Scientist: The target is a bacterial glutathione-dependent formaldehyde-activating enzyme: MDTVNRTLTGRCHCGAIGYTMPADVVHNCLCHCSDCRRHAGAPMVAWAMVPAEAVSIRGEPATYVSSEHGRRLFCRDCGTGLFYRNEHMLPGMLDIQTGTLDDPGALPPTAHIQTAEEVAWMEDAHALPRFTRYPAP

The starting design is a nanobody, numbered sequentially along its chain: QVQLQESGGGLVQPGGSLRLSCAASGDTDSIRVLGWYRQSPGKQRELVATILLIFGEVHVYSVKGRFTISRENAKNAWYLQMNSLKPEDTGVYYCHAVDEDGADSWGQGTQVTVSS

The two are predicted to dock like this:
């Protein structure tokens, strides 16, 4: 199984939007910027960047115009954030929220970016107690 | 601020080659996206080739196989090698840069004419 030629699949929570992407990505990161945090409702977001032409999308994502050039694509029905596009800073590229992959373990991130806006407690989040289910009373 | 100056345009026969140059000055260390656009008569300005510097160095092309973008960081310059030119490549070619804050800089343009 050659990961360079492998395609990956993902979808929104309700399944109305699906996609295929190559496993060979341009960049794979955890983004800590405030825009990503606020839009996703999460302390950071995992992104994989690929050429937009290499992605097939099923369904019709809604678009939120987040800035002059930023476009955040999501499922109108279930709210799942999926893609980011910026033809000014990232011409020809599509960023994909890898938490939406059918197998999110397929693309482990290789970097943190935008740590200037990182929530301070995230740096030590790995040291918090870990429970495999809800904590016991 | 970044200032850009193109050179290398001109008249060339179909099948010929040209090399466009862009020289950058000012706050060139802030550049994160650089490249070339063109505007053909009666058409909107379109991307030709770009280099993304945000995540390493990634080259993006709209003209497959005939054009090559390169850069020379020590000289704050980048180039568009255009081979196998066709009449439809005729237009004004602009170098372009985007800095880390998202601010655009454009050159004044250089005319490329492909005609017999």
């Amino acid at each position: 199984m050659d990961t360079v030629n492998r395609t990956l699949t993902g979808r929104c929570h309700c399944g109305a939007i699906g996609y295929t992407m190559p496993a060979d990505v341009v960049h794979n990161c955890l983004c800590h910027c405030s825009d990503c945090r606020r839009h996703a409702g999460a302390p950071m977001v995992a992104w994989a960047m690929v050429p937009a032409e290499a992605v097939s999308i099923r369904g019709e994502p809604a678009t939120y115009v987040s800035s002059e050039h930023g476009r955040r694509l999501f499922c109108r029905d279930c709210g799942t954030g999926l893609f980011y596009r910026n033809e000014h800073m990232l011409p020809g590229m599509l960023d994909i929220q890898t938490g939406t992959l059918d197998d999110p373990g397929a693309l482990p991130p290789t970097a943190h970016i935008q740590t200037a806006e990182e929530v301070a407690w995230m740096e030590d989040a790995h040291a918090l107690p870990r429970f495999t289910r809800y904590p016991a009373p | 601020q970044v200032q850009l100056q193109e050179s290398g345009g001109g008249l060339v026969q179909p099948g010929g080659s040209l090399r466009l140059s862009c020289a950058a000055s000012g706050d060139t260390d802030s550049i994160r996206v650089l490249g070339w656009y063109r505007q053909s008569p009666g058409k909107q300005r379109e991307l030709v080739a770009t280099i993304l510097l945000i995540f390493g160095e990634v080259h993006v092309y709209s003209v497959k196989g005939r054009f090559t973008i390169s850069r020379e960081n020590a000289k704050n310059a980048w180039y568009l090698q255009m081979n196998s030119l066709k009449p439809e490549d005729t237009g004004v070619y602009y170098c372009h840069a985007v800095d880390e804050d998202g601010a655009d800089s454009w050159g004044q343009g250089t005319q490329v004419t492909v005609s017999s």

How does it sit?

Colleague: Mainly on the target's loop from His88 to Pro91, using all three CDRs. CDR2 also reaches the target's strands at His27, Met49, Met93 and Ile113, and the binder's framework Lys64 forms a salt bridge with target Glu53. All structures and outcomes here are computed, not measured.

Scientist: Round one mutates the binder with F55T+V98W+D99N. In CDR2, Phe55 touches the target's His27, Met49 and Ile113; in CDR3, Val98 touches His88 and Met89, and Asp99 grazes Met89. How does predicted affinity compare?

Colleague: It falls far short, with no reliable pose. Losing an aromatic ring while crowding the target loop could explain that.

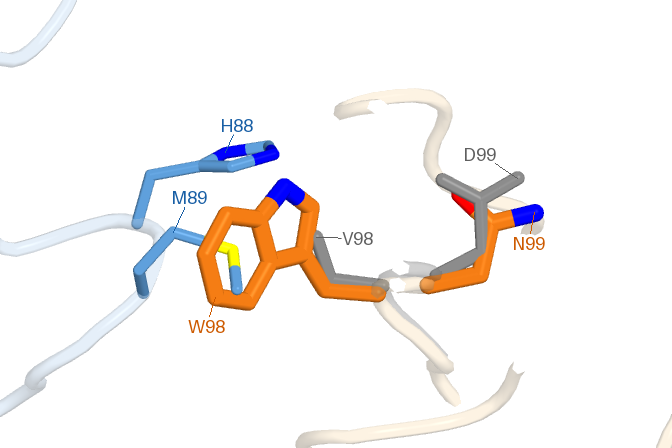
V98W+D99N overlaid on the earlier pose near His88 and Met89, with old side chains gray, new ones orange and target residues blue. These views use one predicted model apiece and draw its polar contacts as dashes; the text goes by what most predictions agree on, which may be fewer bonds.

Scientist: Next is T50Y+L52P+G102I. CDR2's Thr50 touches target Pro91, Leu52 touches Leu90, Pro91 and Met93, and CDR3's Gly102 backbone hydrogen-bonds to His88. Does this compromise predicted binding?

Colleague: Yes, and the pose shifts. Tyr50 hydrogen-bonds to Pro91's backbone and Ile102 meets His88 and Met89, but Pro52 keeps only Leu90, and the salt bridge goes. The gains apparently cannot offset the losses.

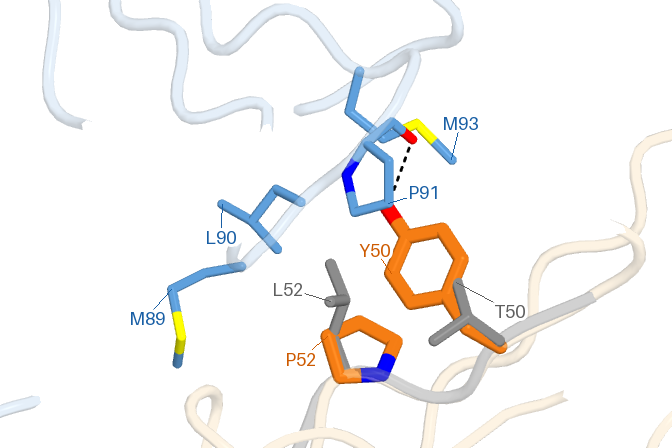
T50Y+L52P near target Met89, Leu90, Pro91 and Met93, with the old binder overlaid on the new pose.

Scientist: F55Y+G102Y+D104Q changes Phe55 on the target's strands and both CDR3 residues that hydrogen-bond to His88. I only want predicted improvements. Does it qualify?

Colleague: It doesn't; predicted binding drops sharply, and no dependable pose emerges. Disturbing both hydrogen bonds may be responsible.

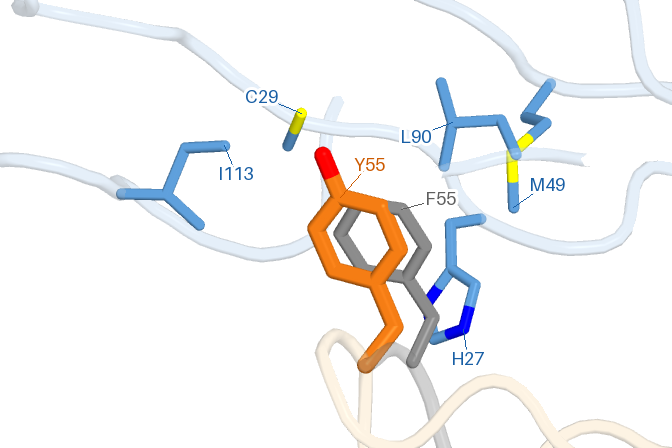
F55Y near target His27, Met49 and Ile113.

Scientist: In R32W+T50M+D99I, CDR1's Arg32 has no steady contact, Thr50 touches Pro91 and Asp99 grazes Met89. Would this variant be preferred?

Colleague: No, the working design is predicted to bind better. Trp32 reaches Met89 and Met50 keeps Pro91, but the pose shifts. Binder Val33 and Leu52 lose Pro91 and the salt bridge breaks, which probably matters more.

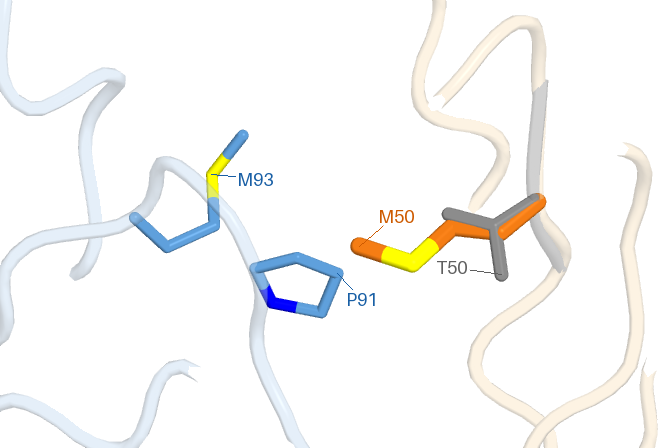
T50M near target Pro91 and Met93, with the old binder overlaid on the new pose.

Scientist: CDR2's Ile54 rests against target Met89. Does I54L make the binder stickier?

Colleague: No, it is predicted to be about equally sticky. Leu54 keeps Met89, though Leu52 loses Leu90. Either greasy isomer seems to serve.

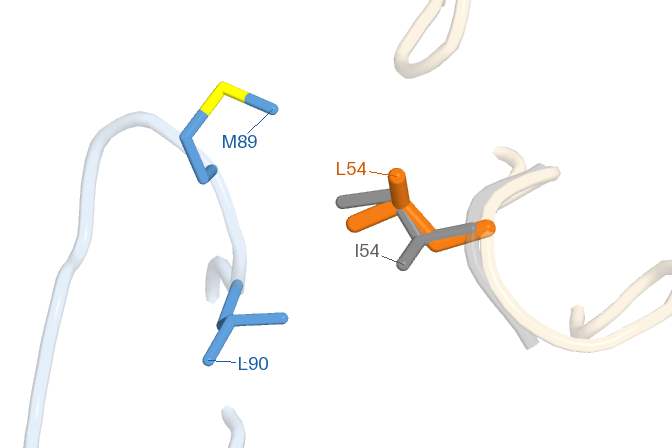
I54L beside target Met89 and Leu90.

Scientist: Now F55Y alone, at the ring touching His27, Met49 and Ile113. Would it bind less well?

Colleague: No, about as well in the model. Tyr55 retains His27 and Met49 but loses Ile113. The hydroxyl seems tolerated, so this mutation alone does not explain round three.

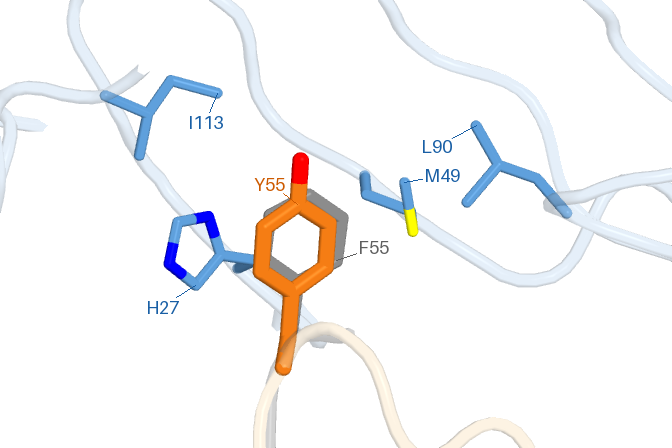
F55Y among target His27, Met49, Leu90 and Ile113.

Scientist: T50N+L52F+I54V changes the CDR2 residues covering target Met89, Leu90, Pro91 and Met93. How does it compare?

Colleague: Predicted affinity falls far below the working design's, without a credible pose. This hydrophobic patch may need closely fitting shapes.

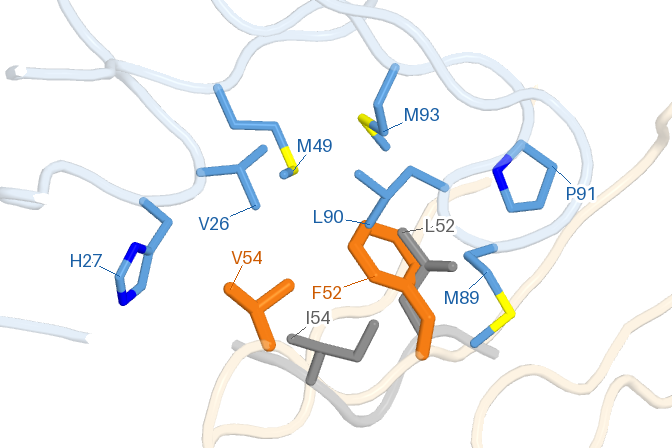
L52F+I54V near target Met89, Leu90, Pro91 and Met93.

Scientist: R32M+T50R+F55Y replaces the free Arg32, Thr50 against Pro91, and Phe55 against the strands. Does it compromise binding?

Colleague: Yes, severely, by prediction; the pose is unresolved. Since F55Y alone is neutral, I suspect a long, charged arginine against Pro91, though that is not isolated.

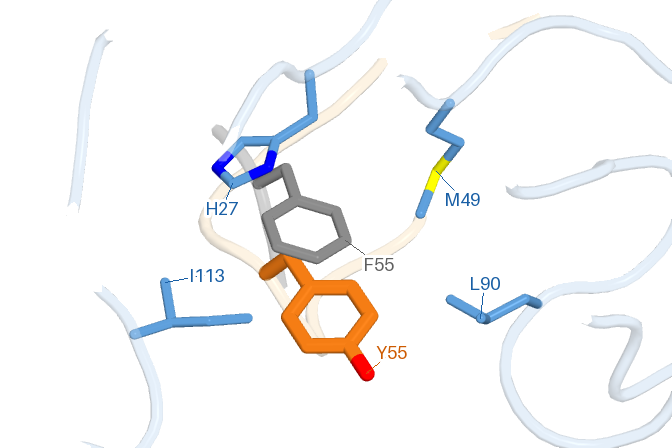
F55Y near target His27, Met49, Leu90 and Ile113.

Scientist: R32E reverses the charge of a binder residue with no steady contact. Does it qualify as an improvement?

Colleague: It doesn't; predicted binding is flat. Glu32 reaches Met89, but charge here seems to matter little.

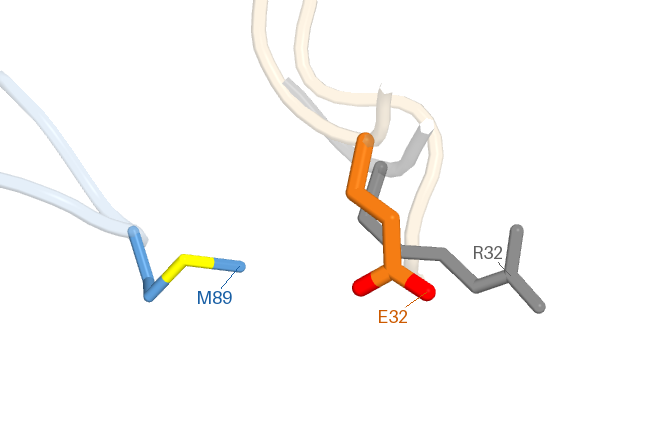
R32E beside target Met89.

Scientist: CDR2's Glu57 also lacks a steady contact. Would E57I be preferred?

Colleague: Yes, it is predicted to bind better, and becomes the working design. Ile57 lies against target His27, while binder His59 gains Val26 and Met93, and Tyr61 gains Pro51. Leu52 loses Leu90, Phe55 loses Met49, and the salt bridge goes. Replacing a charge with a hydrophobic side chain probably lets this flank settle against the strands.

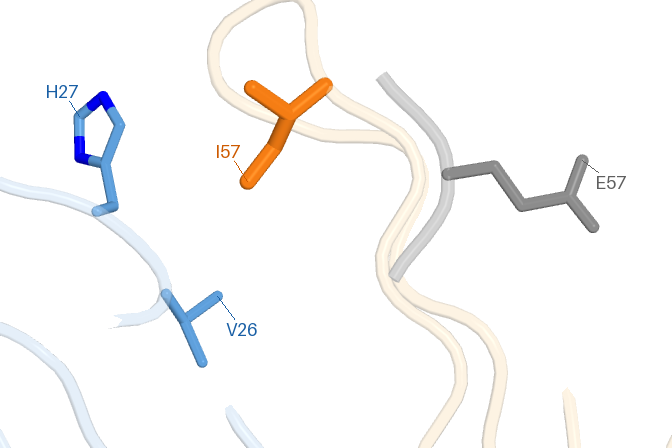
E57I near target Val26 and His27, with the old binder overlaid on the new pose.

Scientist: On that design, Thr50 touches Pro91, Leu52 touches Pro91 and Met93, and Ile57 touches His27. Is T50I+L52A+I57Q stickier?

Colleague: No, less sticky in the prediction. Ile50 and Ala52 keep Pro91, but Ala52 misses Met93, and Gln57 only brushes Val26. Binder Tyr61 loses Pro51 and its hydrogen bond to Glu53. Reduced hydrophobic cover at 52 and 57 is a plausible cause.

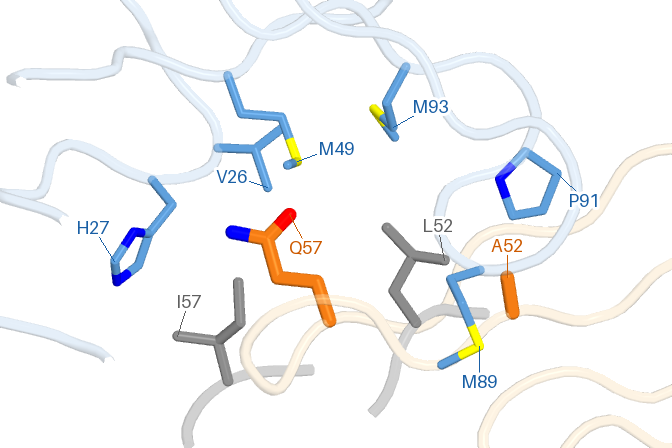
L52A+I57Q near target Val26, His27, Pro91 and Met93.

Scientist: T50I+L52F+I54V alters the same Pro91 pair, plus Ile54, which now only skims Met89 and Leu90. Would it bind less well?

Colleague: Yes, far less well by prediction, with no trustworthy pose. It shares L52F+I54V with round seven, so perhaps phenylalanine is too bulky there.

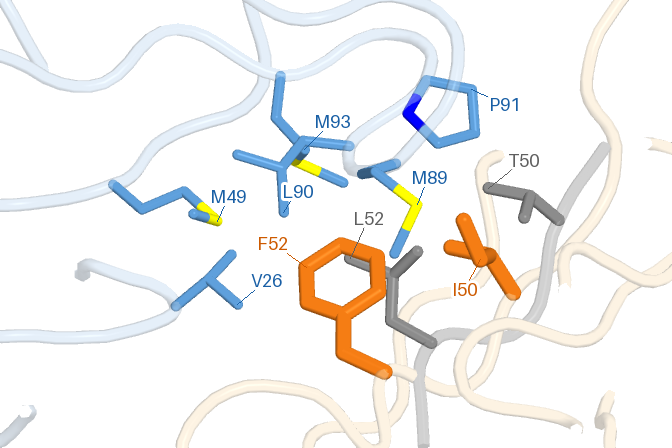
T50I+L52F near target Leu90, Pro91 and Met93.

Scientist: In V33H+T50N+F55Y, CDR1's Val33 touches Met89 and Pro91, Thr50 touches Pro91, and Phe55 now touches His27, Leu90 and Ile113. How does it compare?

Colleague: It falls well short in predicted affinity and finds no clear pose. Histidine and asparagine may be too polar beside Pro91.

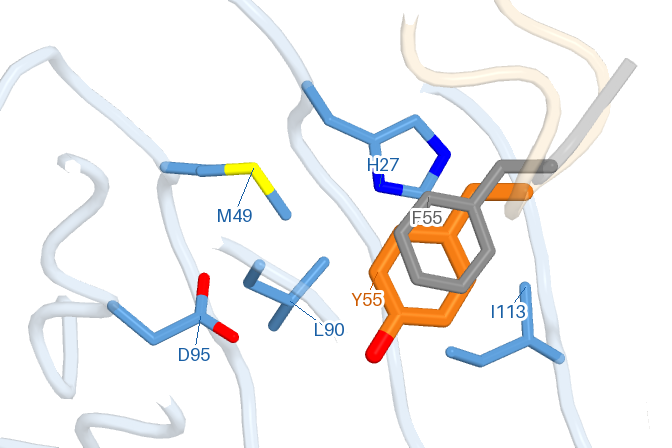
F55Y near target His27, Leu90, Asp95 and Ile113.

Scientist: F55D+I57W+V98D replaces both residues touching His27, and Val98 against His88 and Met89. Does that compromise binding?

Colleague: Yes, heavily in the model, leaving no convincing pose. Burying aspartates where hydrophobic side chains sat is probably costly.

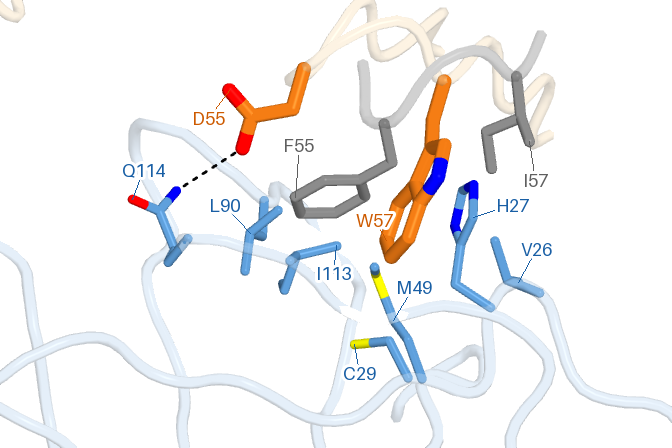
F55D+I57W near target Val26, His27, Met49 and Ile113.

Scientist: V33L+F55G+I57L changes Val33 on Met89 and Pro91, and again both His27 partners. Does it qualify?

Colleague: It doesn't; expected binding plunges and the pose is uncertain. Glycine removes the whole ring, my main suspect, though the leucines could contribute.

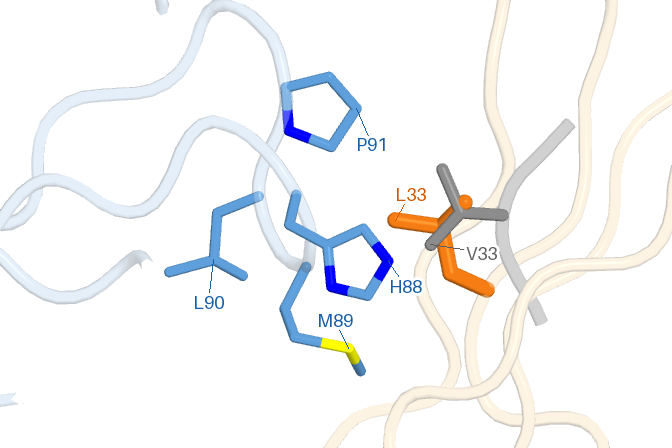
V33L beside the target loop from His88 to Pro91.

Scientist: CDR2's Val58 touched Met93 at the start, but now has no steady partner. Would V58N be preferred?

Colleague: No, neither is predicted to bind better. Asn58 also stays clear of the target, which probably explains the tolerance, though His59 loses Met93. The working design keeps valine.

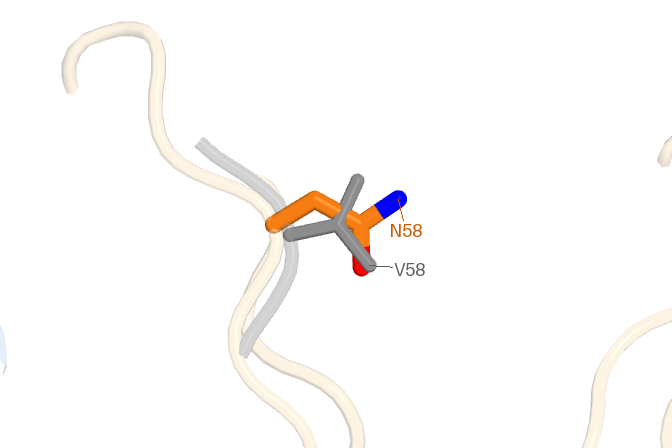
V58N, with no target residue close enough to draw.

Scientist: T50S+F55A+V98P alters the contacts with Pro91, with His27, Leu90 and Ile113, and with His88 and Met89. Is it stickier?

Colleague: No, it is predicted to be much less sticky, with no settled pose. Trimming two side chains likely sheds contact, and proline may distort CDR3.

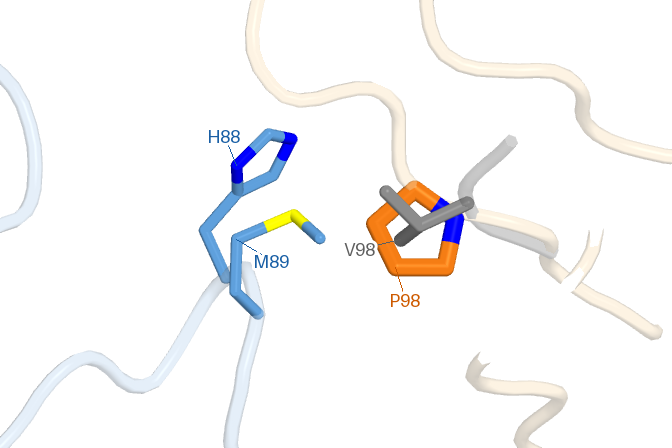
V98P near target His88 and Met89.

Scientist: In D29N+V58N+G102E, CDR1's Asp29 and CDR2's Val58 lack steady contacts, while Gly102's backbone hydrogen-bonds to His88. Would it bind less well?

Colleague: No, it is predicted to bind better, and all three mutations carry forward. Glu102 lies against Met89 in place of that hydrogen bond, Phe55 regains Met49, and His59 loses Met93. Neither asparagine makes steady contact. V58N alone is neutral, which points toward G102E or D29N, but neither is isolated.

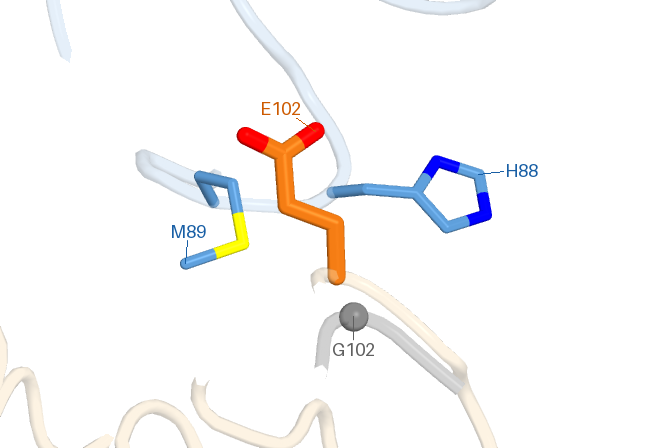
G102E beside target His88 and Met89.

Scientist: Which design is best overall?

Colleague: That one, carrying D29N+E57I+V58N+G102E. It is predicted to bind far better than the start, with moderate confidence in the interface: QVQLQESGGGLVQPGGSLRLSCAASGDTNSIRVLGWYRQSPGKQRELVATILLIFGINHVYSVKGRFTISRENAKNAWYLQMNSLKPEDTGVYYCHAVDEDEADSWGQGTQVTVSS

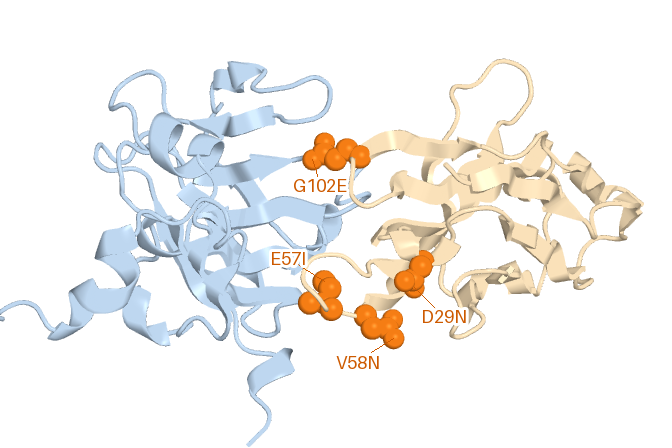
The final complex, with the target pale blue, the binder pale orange and changed side chains as orange spheres.

Scientist: What does this target want from a binder?

Colleague: The predictions favor snug, largely hydrophobic cover of its His88 to Pro91 loop. The binder's Val33, Leu47, Thr50 and Leu52 surround Pro91. Isoleucine or leucine at 54 meets Met89, as do Val98 and Glu102, while Asp104 lies against His88.

On the target's strands, they favor an aromatic ring at binder position 55, over His27 and Met49, and isoleucine rather than glutamate at 57, the only mutation predicted to help by itself. Binder His59 covers Val26, and Tyr61 touches Pro51 and Met93 and hydrogen-bonds to Glu53. The starting salt bridge appears dispensable, and positions 32 and 58 look tolerant.

They argue against removing the ring at 55, resizing Leu52, or replacing Val33, Thr50 or Val98. Those warnings all come from combined mutations, so the blame on any single residue remains an inference.